# Shaping a minibinder interface on a Vulcanisaeta Mut7-C RNase domain protein

Target sequence: MGIIERVVEELRKRGFRIRIIRDNAIRADLNRFRVKVWIVPNDYFPWWSNPLDMVEELELNDVDAIFIVSERPYVISDYIVNNMSKIRYWFNKELNVKVYSINVDRLEEDLEDGINLAITNNYSKVSNVLLRGDTCPSCGLPMKLVYSSRYLSHRWKSWVNEYVEVCEGCNIISHKLIISHTYDRL

Starting binder: MTLEEQVQEQAKELRAFLEKLIEDLSKDFKPPNLEVSVEPVPGEPDILLIIGQLIVRLKTEEEKRAQ

A model of the two together, with the target as the first chain:
Amino acid sequence: MGIIERVVEELRKRGFRIRIIRDNAIRADLNRFRVKVWIVPNDYFPWWSNPLDMVEELELNDVDAIFIVSERPYVISDYIVNNMSKIRYWFNKELNVKVYSINVDRLEEDLEDGINLAITNNYSKVSNVLLRGDTCPSCGLPMKLVYSSRYLSHRWKSWVNEYVEVCEGCNIISHKLIISHTYDRL
Amino acid sequence: MTLEEQVQEQAKELRAFLEKLIEDLSKDFKPPNLEVSVEPVPGEPDILLIIGQLIVRLKTEEEKRAQ
């Protein structure tokens, strides 16, 4: 059974109405809860020169949750969430979509967990946490940003963004360093 | 040194830095997951992001006592 058929099976078990958009994209609804599943091709890493193009391509204004199905979903999900944070910061627009990571090696288990979390912990109940948009690798909920810094680093000879995020429910801490390297031609 | 070579050297250095950070933090954490990647910046073709991420889980009080 292929990945798309396995995803469809899990969604149907839970009563979703399903539309297959293309061979790697599914839209599904349960009452008013709107979901997109994106099965990312192997060896594909998304890149958008304008983060607003990401919003249009992934239909992020039209869904409450997007599930990223991949062999390495966290890297792709984090990139999407970082672009959402750029949109919030630069354009004063907050996207209400939640991003969930689904590992193909644990497809049915991750989908079950992600769908249950998405239904029970909708975005309207996360009100007082400043988020970079990272999701917890264990439960799929947005992580709480507890530290953020931007500085010029002697060690890296570059601008560094540093983020510390937590998932209190899972006792998980994510410490992220982002080095913005502009190689002399800027 | 080429741009690609500079980026790969910086990614190697970031990985080493995060590995050392893990050593400093491991006393109270379960074994961490460490990833280092290089990502382009949308709209800025001459800028690459070198992203290091360390994900750890805090040990429970019971787990700390079992050590």

The target is a Mut7-C RNase domain-containing protein from Vulcanisaeta, possibly just one domain of it. The 67-residue binder lays its second strand along target residues Asn171 to His181, pairing through backbone hydrogen bonds. Its first helix covers a neighbouring nonpolar patch formed by target Trp156, Leu177 and Ile179.

All structures and effects here come from comparing predicted interfaces, and none is measured. Each design is compared with the parent, meaning the best design so far. Residues belong to the binder unless marked as the target's.

## The helix face and the loop before the pairing strand

The first design, p.Leu14Lys, replaces a helix leucine that rests against target Trp156, Leu177 and Ile179. The swap is predicted to be deleterious. No reliable bound arrangement emerges, plausibly because a charged amine is costly to bury among these nonpolar side chains.

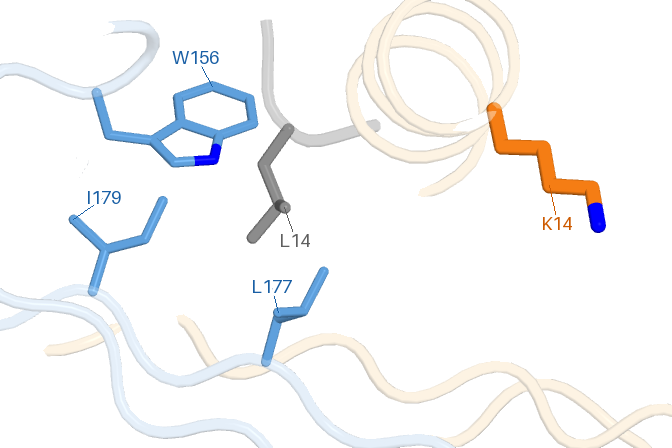
Close-up of p.Leu14Lys overlaid on the parent's pose, with the old side chain gray, the new one orange, and target Trp156, Leu177 and Ile179 blue. The close-ups each come from a single predicted structure, whose polar contacts are dashed; the discussion ignores those that don't recur across predictions.

In the loop, p.Gly43Leu/p.Asp46Glu changes a glycine with no lasting target contact and an aspartate that forms a salt bridge with target Arg185. The result is a predicted loss, with the binder's placement uncertain. Glutamate keeps the charge, so its extra length or the loss of glycine's flexibility may be responsible.

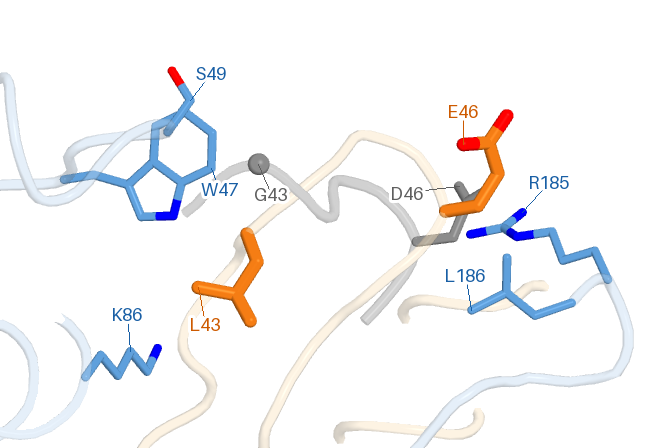
The p.Gly43Leu/p.Asp46Glu swaps on the parent's pose, with target Trp47, Lys86 and Arg185.

## Along the pairing strand and its flanks

Next comes p.Glu13Ile/p.Glu39Asp/p.Leu58Tyr. Glu13 leans on target Trp156, while Glu39, in the first strand, has no regular partner. Leu58 pairs with the backbone of target Asn171 and touches target Ile173. Together the swaps are expected to hurt. The complex is too uncertain to show which one matters.

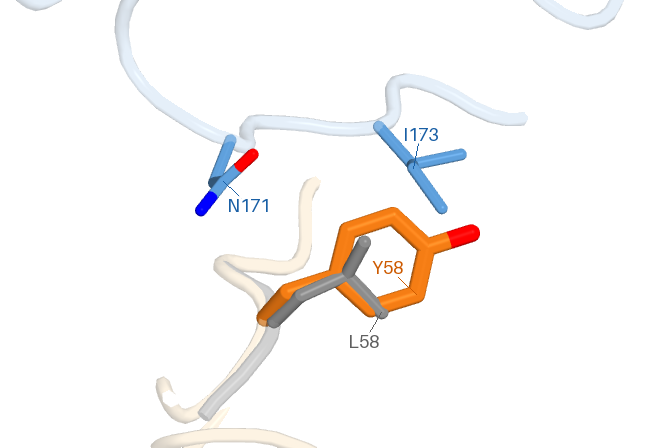
The p.Leu58Tyr swap on the parent's pose, beside target Asn171 and Ile173.

With p.Ile50Glu/p.Leu58His, both swaps fall on the pairing strand, at residues whose backbones bond to target Ile179 and Asn171, respectively. The predicted effect is negative, and no dependable pose results. Both new residues can still make backbone bonds, so the likelier problem is polar side chains in nonpolar surroundings.

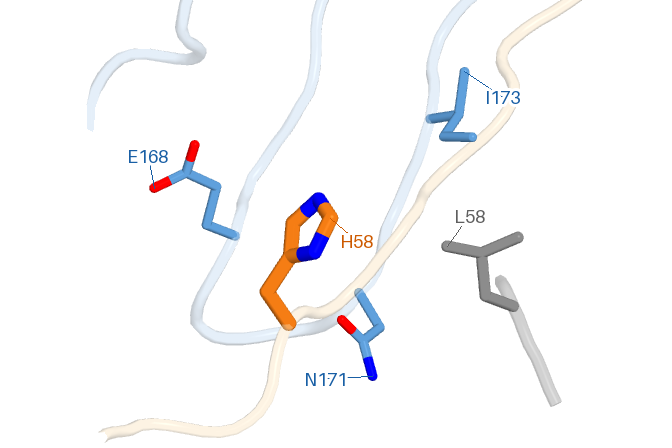
The p.Leu58His swap on the parent's pose, with target Glu168, Asn171 and Ile173.

The design p.Leu14Trp/p.Pro42Val alters the leucine over the target's Trp156 patch and a loop proline with no steady contact. It is predicted to be deleterious, and its docking is unresolved. Considered alongside the lysine result, this suggests that position 14 suits a nonpolar side chain of moderate size, although losing the proline could also contribute.

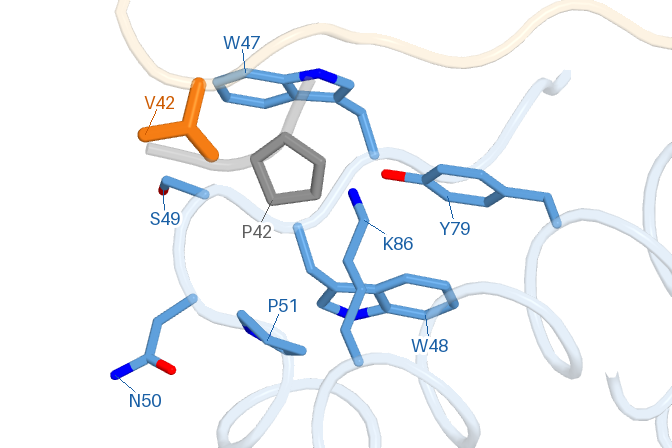
The p.Pro42Val swap on the parent's pose, with target Trp47, Trp48, Tyr79 and Lys86 among the residues drawn.

In p.Ile47Ser/p.Gly52Trp, the loop isoleucine being replaced only grazes target His181 and Thr182, while the strand glycine pairs with the backbone of target Leu177. This too is a predicted loss, without a trustworthy pose. Tryptophan may crowd a spot that held no side chain, but its effect is not isolated.

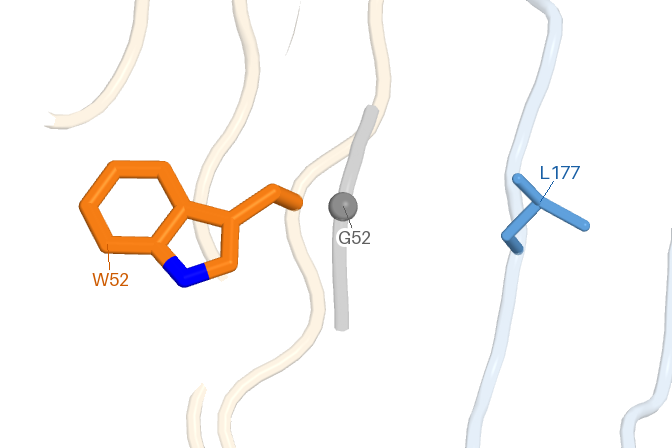
The p.Gly52Trp swap on the parent's pose, opposite target Leu177.

The pair p.Val7Ala/p.Gln53Thr shortens a helix valine with no consistent contact and a strand glutamine that hydrogen bonds to target Ser174. It is predicted to be beneficial, and this design becomes the parent.

Thr53 only brushes target Ser174, His175 and Lys176, but the binder shifts. Asp46 gains a backbone hydrogen bond to target Thr182, Ile50 settles against target Ile179, and Leu58 against target Asn171. Threonine's preference for strands or the smaller alanine may allow this seating.

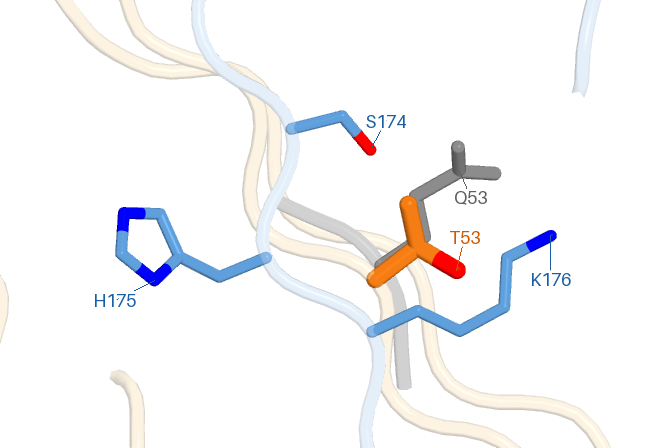
The p.Gln53Thr swap by target Ser174, His175 and Lys176, with the old binder overlaid on the new pose.

On that background, p.Lys20Met/p.Leu54Met changes a helix lysine with no stable partner and a leucine backbone-paired with target His175. The combination is predicted to be neutral and is not kept. Met54 retains the pairing and reaches target Tyr89. Leu58 trades its packing against target Asn171 for that same tyrosine, and Lys64 bonds to the backbone of target Trp90. New contacts alone do not guarantee a better design.

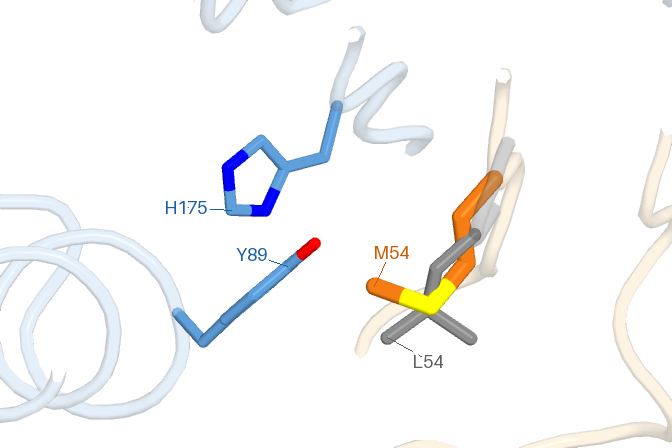
The p.Leu54Met swap with target Tyr89 and His175.

## Opposite target Ile179 to Thr182

The single swap p.Asp46Thr replaces the loop aspartate that now has a backbone hydrogen bond to target Thr182. It is expected to hurt, and the binder can no longer be placed reliably. Since the glutamate design also lost ground, aspartate's particular geometry may help shape this loop.

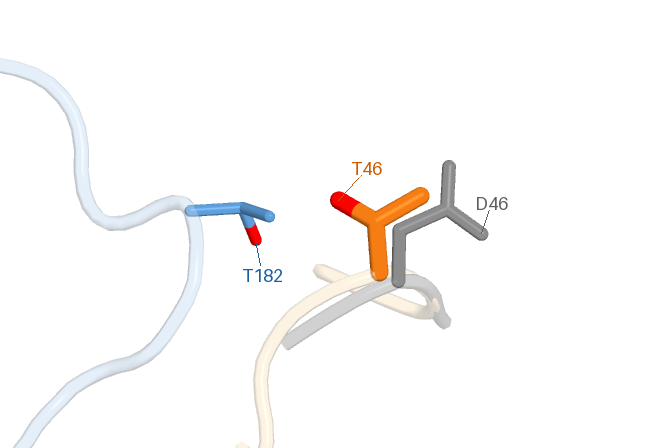
The p.Asp46Thr swap on the parent's pose, next to target Thr182.

Another lone swap, p.Ile50Phe, affects a residue that pairs with target Ile179 and nestles against both it and target His181. The predicted effect is negative, with no convincing complex. Being nonpolar is apparently insufficient here: the ring may be too bulky, and it lacks isoleucine's strand-favoring branch near the backbone.

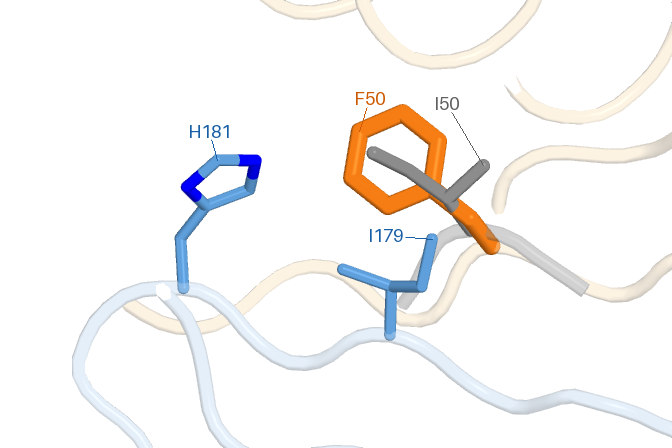
The p.Ile50Phe swap on the parent's pose, against target Ile179 and His181.

The design p.Glu13Ile/p.Leu21Phe/p.Ile50Leu changes that isoleucine again, along with Glu13 on target Trp156 and Leu21, a helix residue without a persistent contact. The predicted loss is large, and the pose is undetermined. Every replacement of Ile50 has accompanied a loss, suggesting that its shape matters. However, p.Glu13Ile also appears in an earlier losing design, and Phe21 may add to the cost.

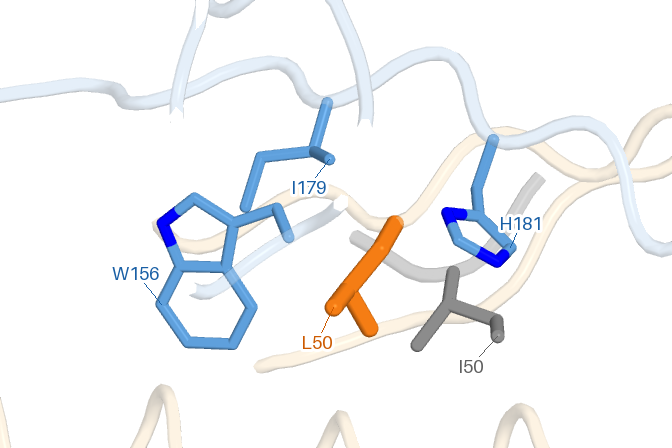
The p.Ile50Leu swap with target Trp156, Ile179 and His181.

## The binder's first strand

The swap p.Pro32Leu replaces a first-strand proline that makes no sustained contact with the target. It brings a large predicted gain and is carried forward.

Leu32 lies against target Ile172, and the binder shifts, giving up the Asp46 bond to target Thr182 and the Ile55 contact with target Pro137. Because the swap stands alone, the credit is clear. Leucine probably helps by covering nonpolar surface, and removing proline may also let the strand adopt a more regular backbone.

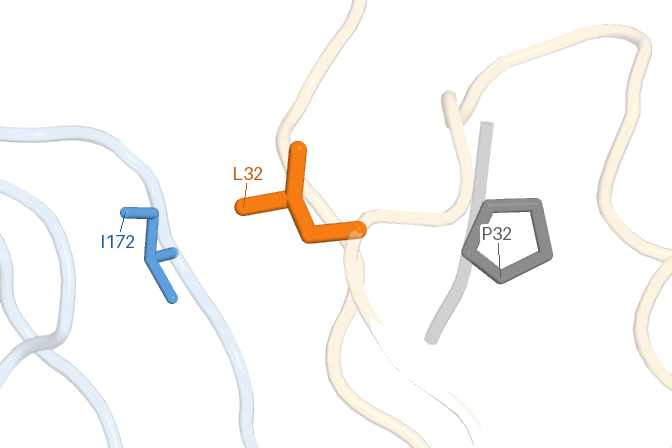
The p.Pro32Leu swap beside target Ile172, with the old binder overlaid on the new pose.

## Around target His181 and His175

In p.Leu3Phe/p.Leu48Phe, two leucines become aromatic. Leu3, at the start of the helix, contacts target His181, Thr182 and Tyr183, and Leu48 pairs with the backbone of target His181. The design is predicted to be deleterious. Phe48 keeps the pairing, but Phe3 touches target Asp184 in place of its former partners, perhaps because the ring cannot fit the leucine's niche.

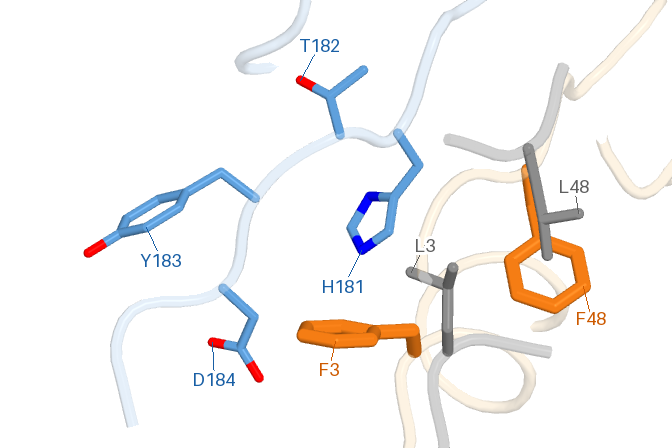
The p.Leu3Phe/p.Leu48Phe swaps with target His181, Thr182, Tyr183 and Asp184.

Next is p.Gln6Lys/p.Leu49Val/p.Val56Ile. Gln6 hydrogen bonds to target His181 and touches target Tyr183, Leu49 sits against target Ile178 and Ser180, and Val56 pairs with target Ile173. These swaps are expected to hurt.

Both strand positions keep their partners, and Ile56 adds packing against target Ile173. Lys6, however, holds no steady contact, and Leu3 and Ala7 lose touch with target His181. The likeliest cause is a loosening of this end of the helix.

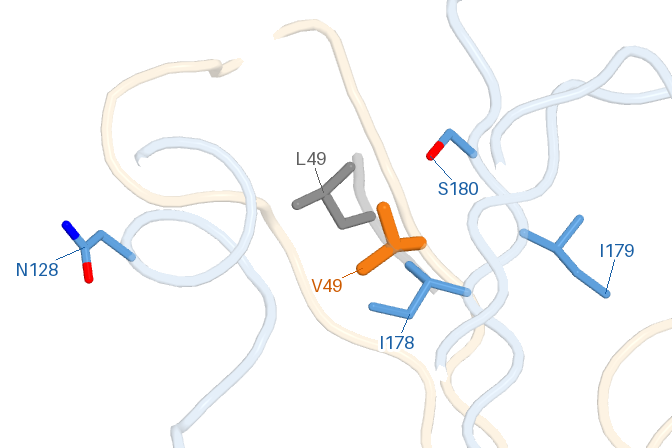
The p.Leu49Val swap with target Asn128, Ile178, Ile179 and Ser180.

The design p.Leu21Glu/p.Thr53Gln/p.Leu58Lys spans helix and strand. Leu21 skims target Val81 and His175, Thr53 lightly touches target Ser174 to Lys176, and Leu58 pairs with and rests on target Asn171. The predicted effect is positive, and all three swaps enter the parent.

Glu21 lies against target His175 and hydrogen bonds to it, as a carboxylate readily can with histidine. Gln53 regains its bond to target Ser174 and contacts target Lys176, Lys58 preserves the leucine's contacts, and Asp46 bonds to target Thr182 again. The added polar contacts plausibly explain the gain. Position 53 has now changed in both directions within improved designs, so neither residue is established as superior.

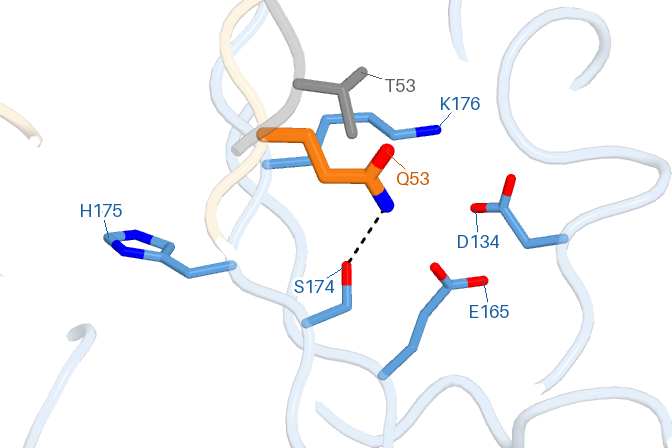
The p.Thr53Gln swap with target Asp134, Glu165, Ser174, His175 and Lys176.

With p.Glu21Leu/p.Gly43Glu/p.Leu48Asn, the residues replaced are the glutamate on target His175, the loop glycine with no regular partner, and the leucine paired with target His181. The outcome is a predicted loss. Neither Leu21 nor Glu43 engages the target steadily. Asn48 keeps the backbone bond, but Leu3 and Ala7 slip off target His181. This fits a useful role for Glu21, though weaker packing around position 48 could matter too.

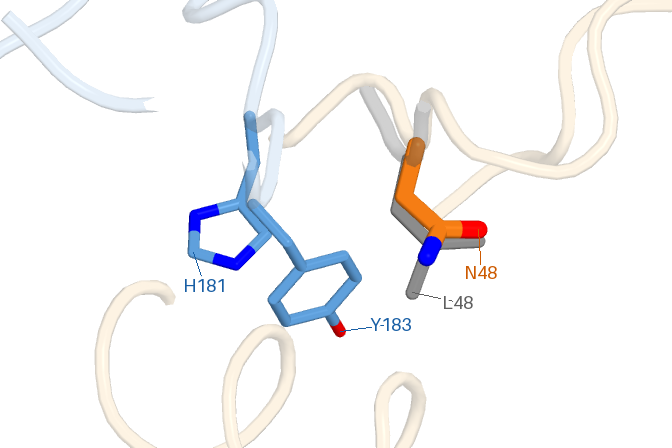
The p.Leu48Asn swap with target His181 and Tyr183.

## The whole interface

The best design carries p.Val7Ala/p.Leu21Glu/p.Pro32Leu/p.Leu58Lys, with position 53 back at glutamine, and shows a large predicted gain over the start.

Final binder: MTLEEQAQEQAKELRAFLEKEIEDLSKDFKPLNLEVSVEPVPGEPDILLIIGQLIVRKKTEEEKRAQ

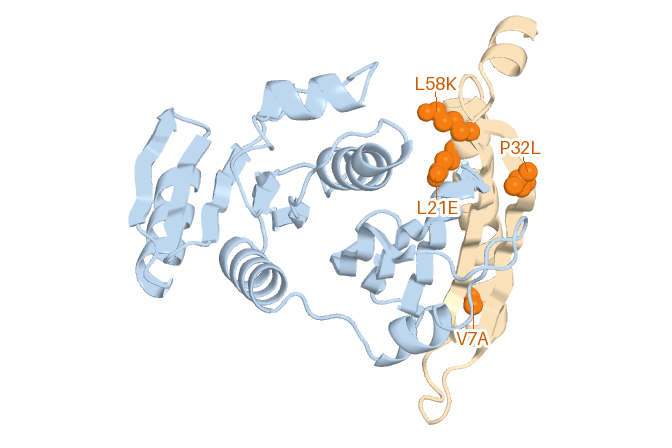
The final complex, with the target pale blue, the binder pale orange, and side chains that differ from the start as orange spheres.

The predictions favor a strand whose positions 48, 50, 52, 54, 56 and 58 pair with the target's backbone from His181 back to Asn171. Around it they favor medium-sized aliphatic side chains: Leu32 on target Ile172, Leu14 on the target's Trp156 patch, and Ile50 by target His181. These three, along with Asp46 in the loop, have the support of single swaps.

Less directly, they favor hydrogen-bonding partners for the target's histidines, Gln6 for His181 and Glu21 for His175, with Leu3 and a small Ala7 seating the start of the helix. Position 53 appears to accept glutamine or threonine, 54 methionine, and 58 lysine.

They disfavor lysine at 14, replacing Asp46 or Ile50, and proline at 32. Added aromatic bulk also calls for caution: every design that introduces an aromatic ring is predicted to be worse, although only at position 50 is that effect isolated.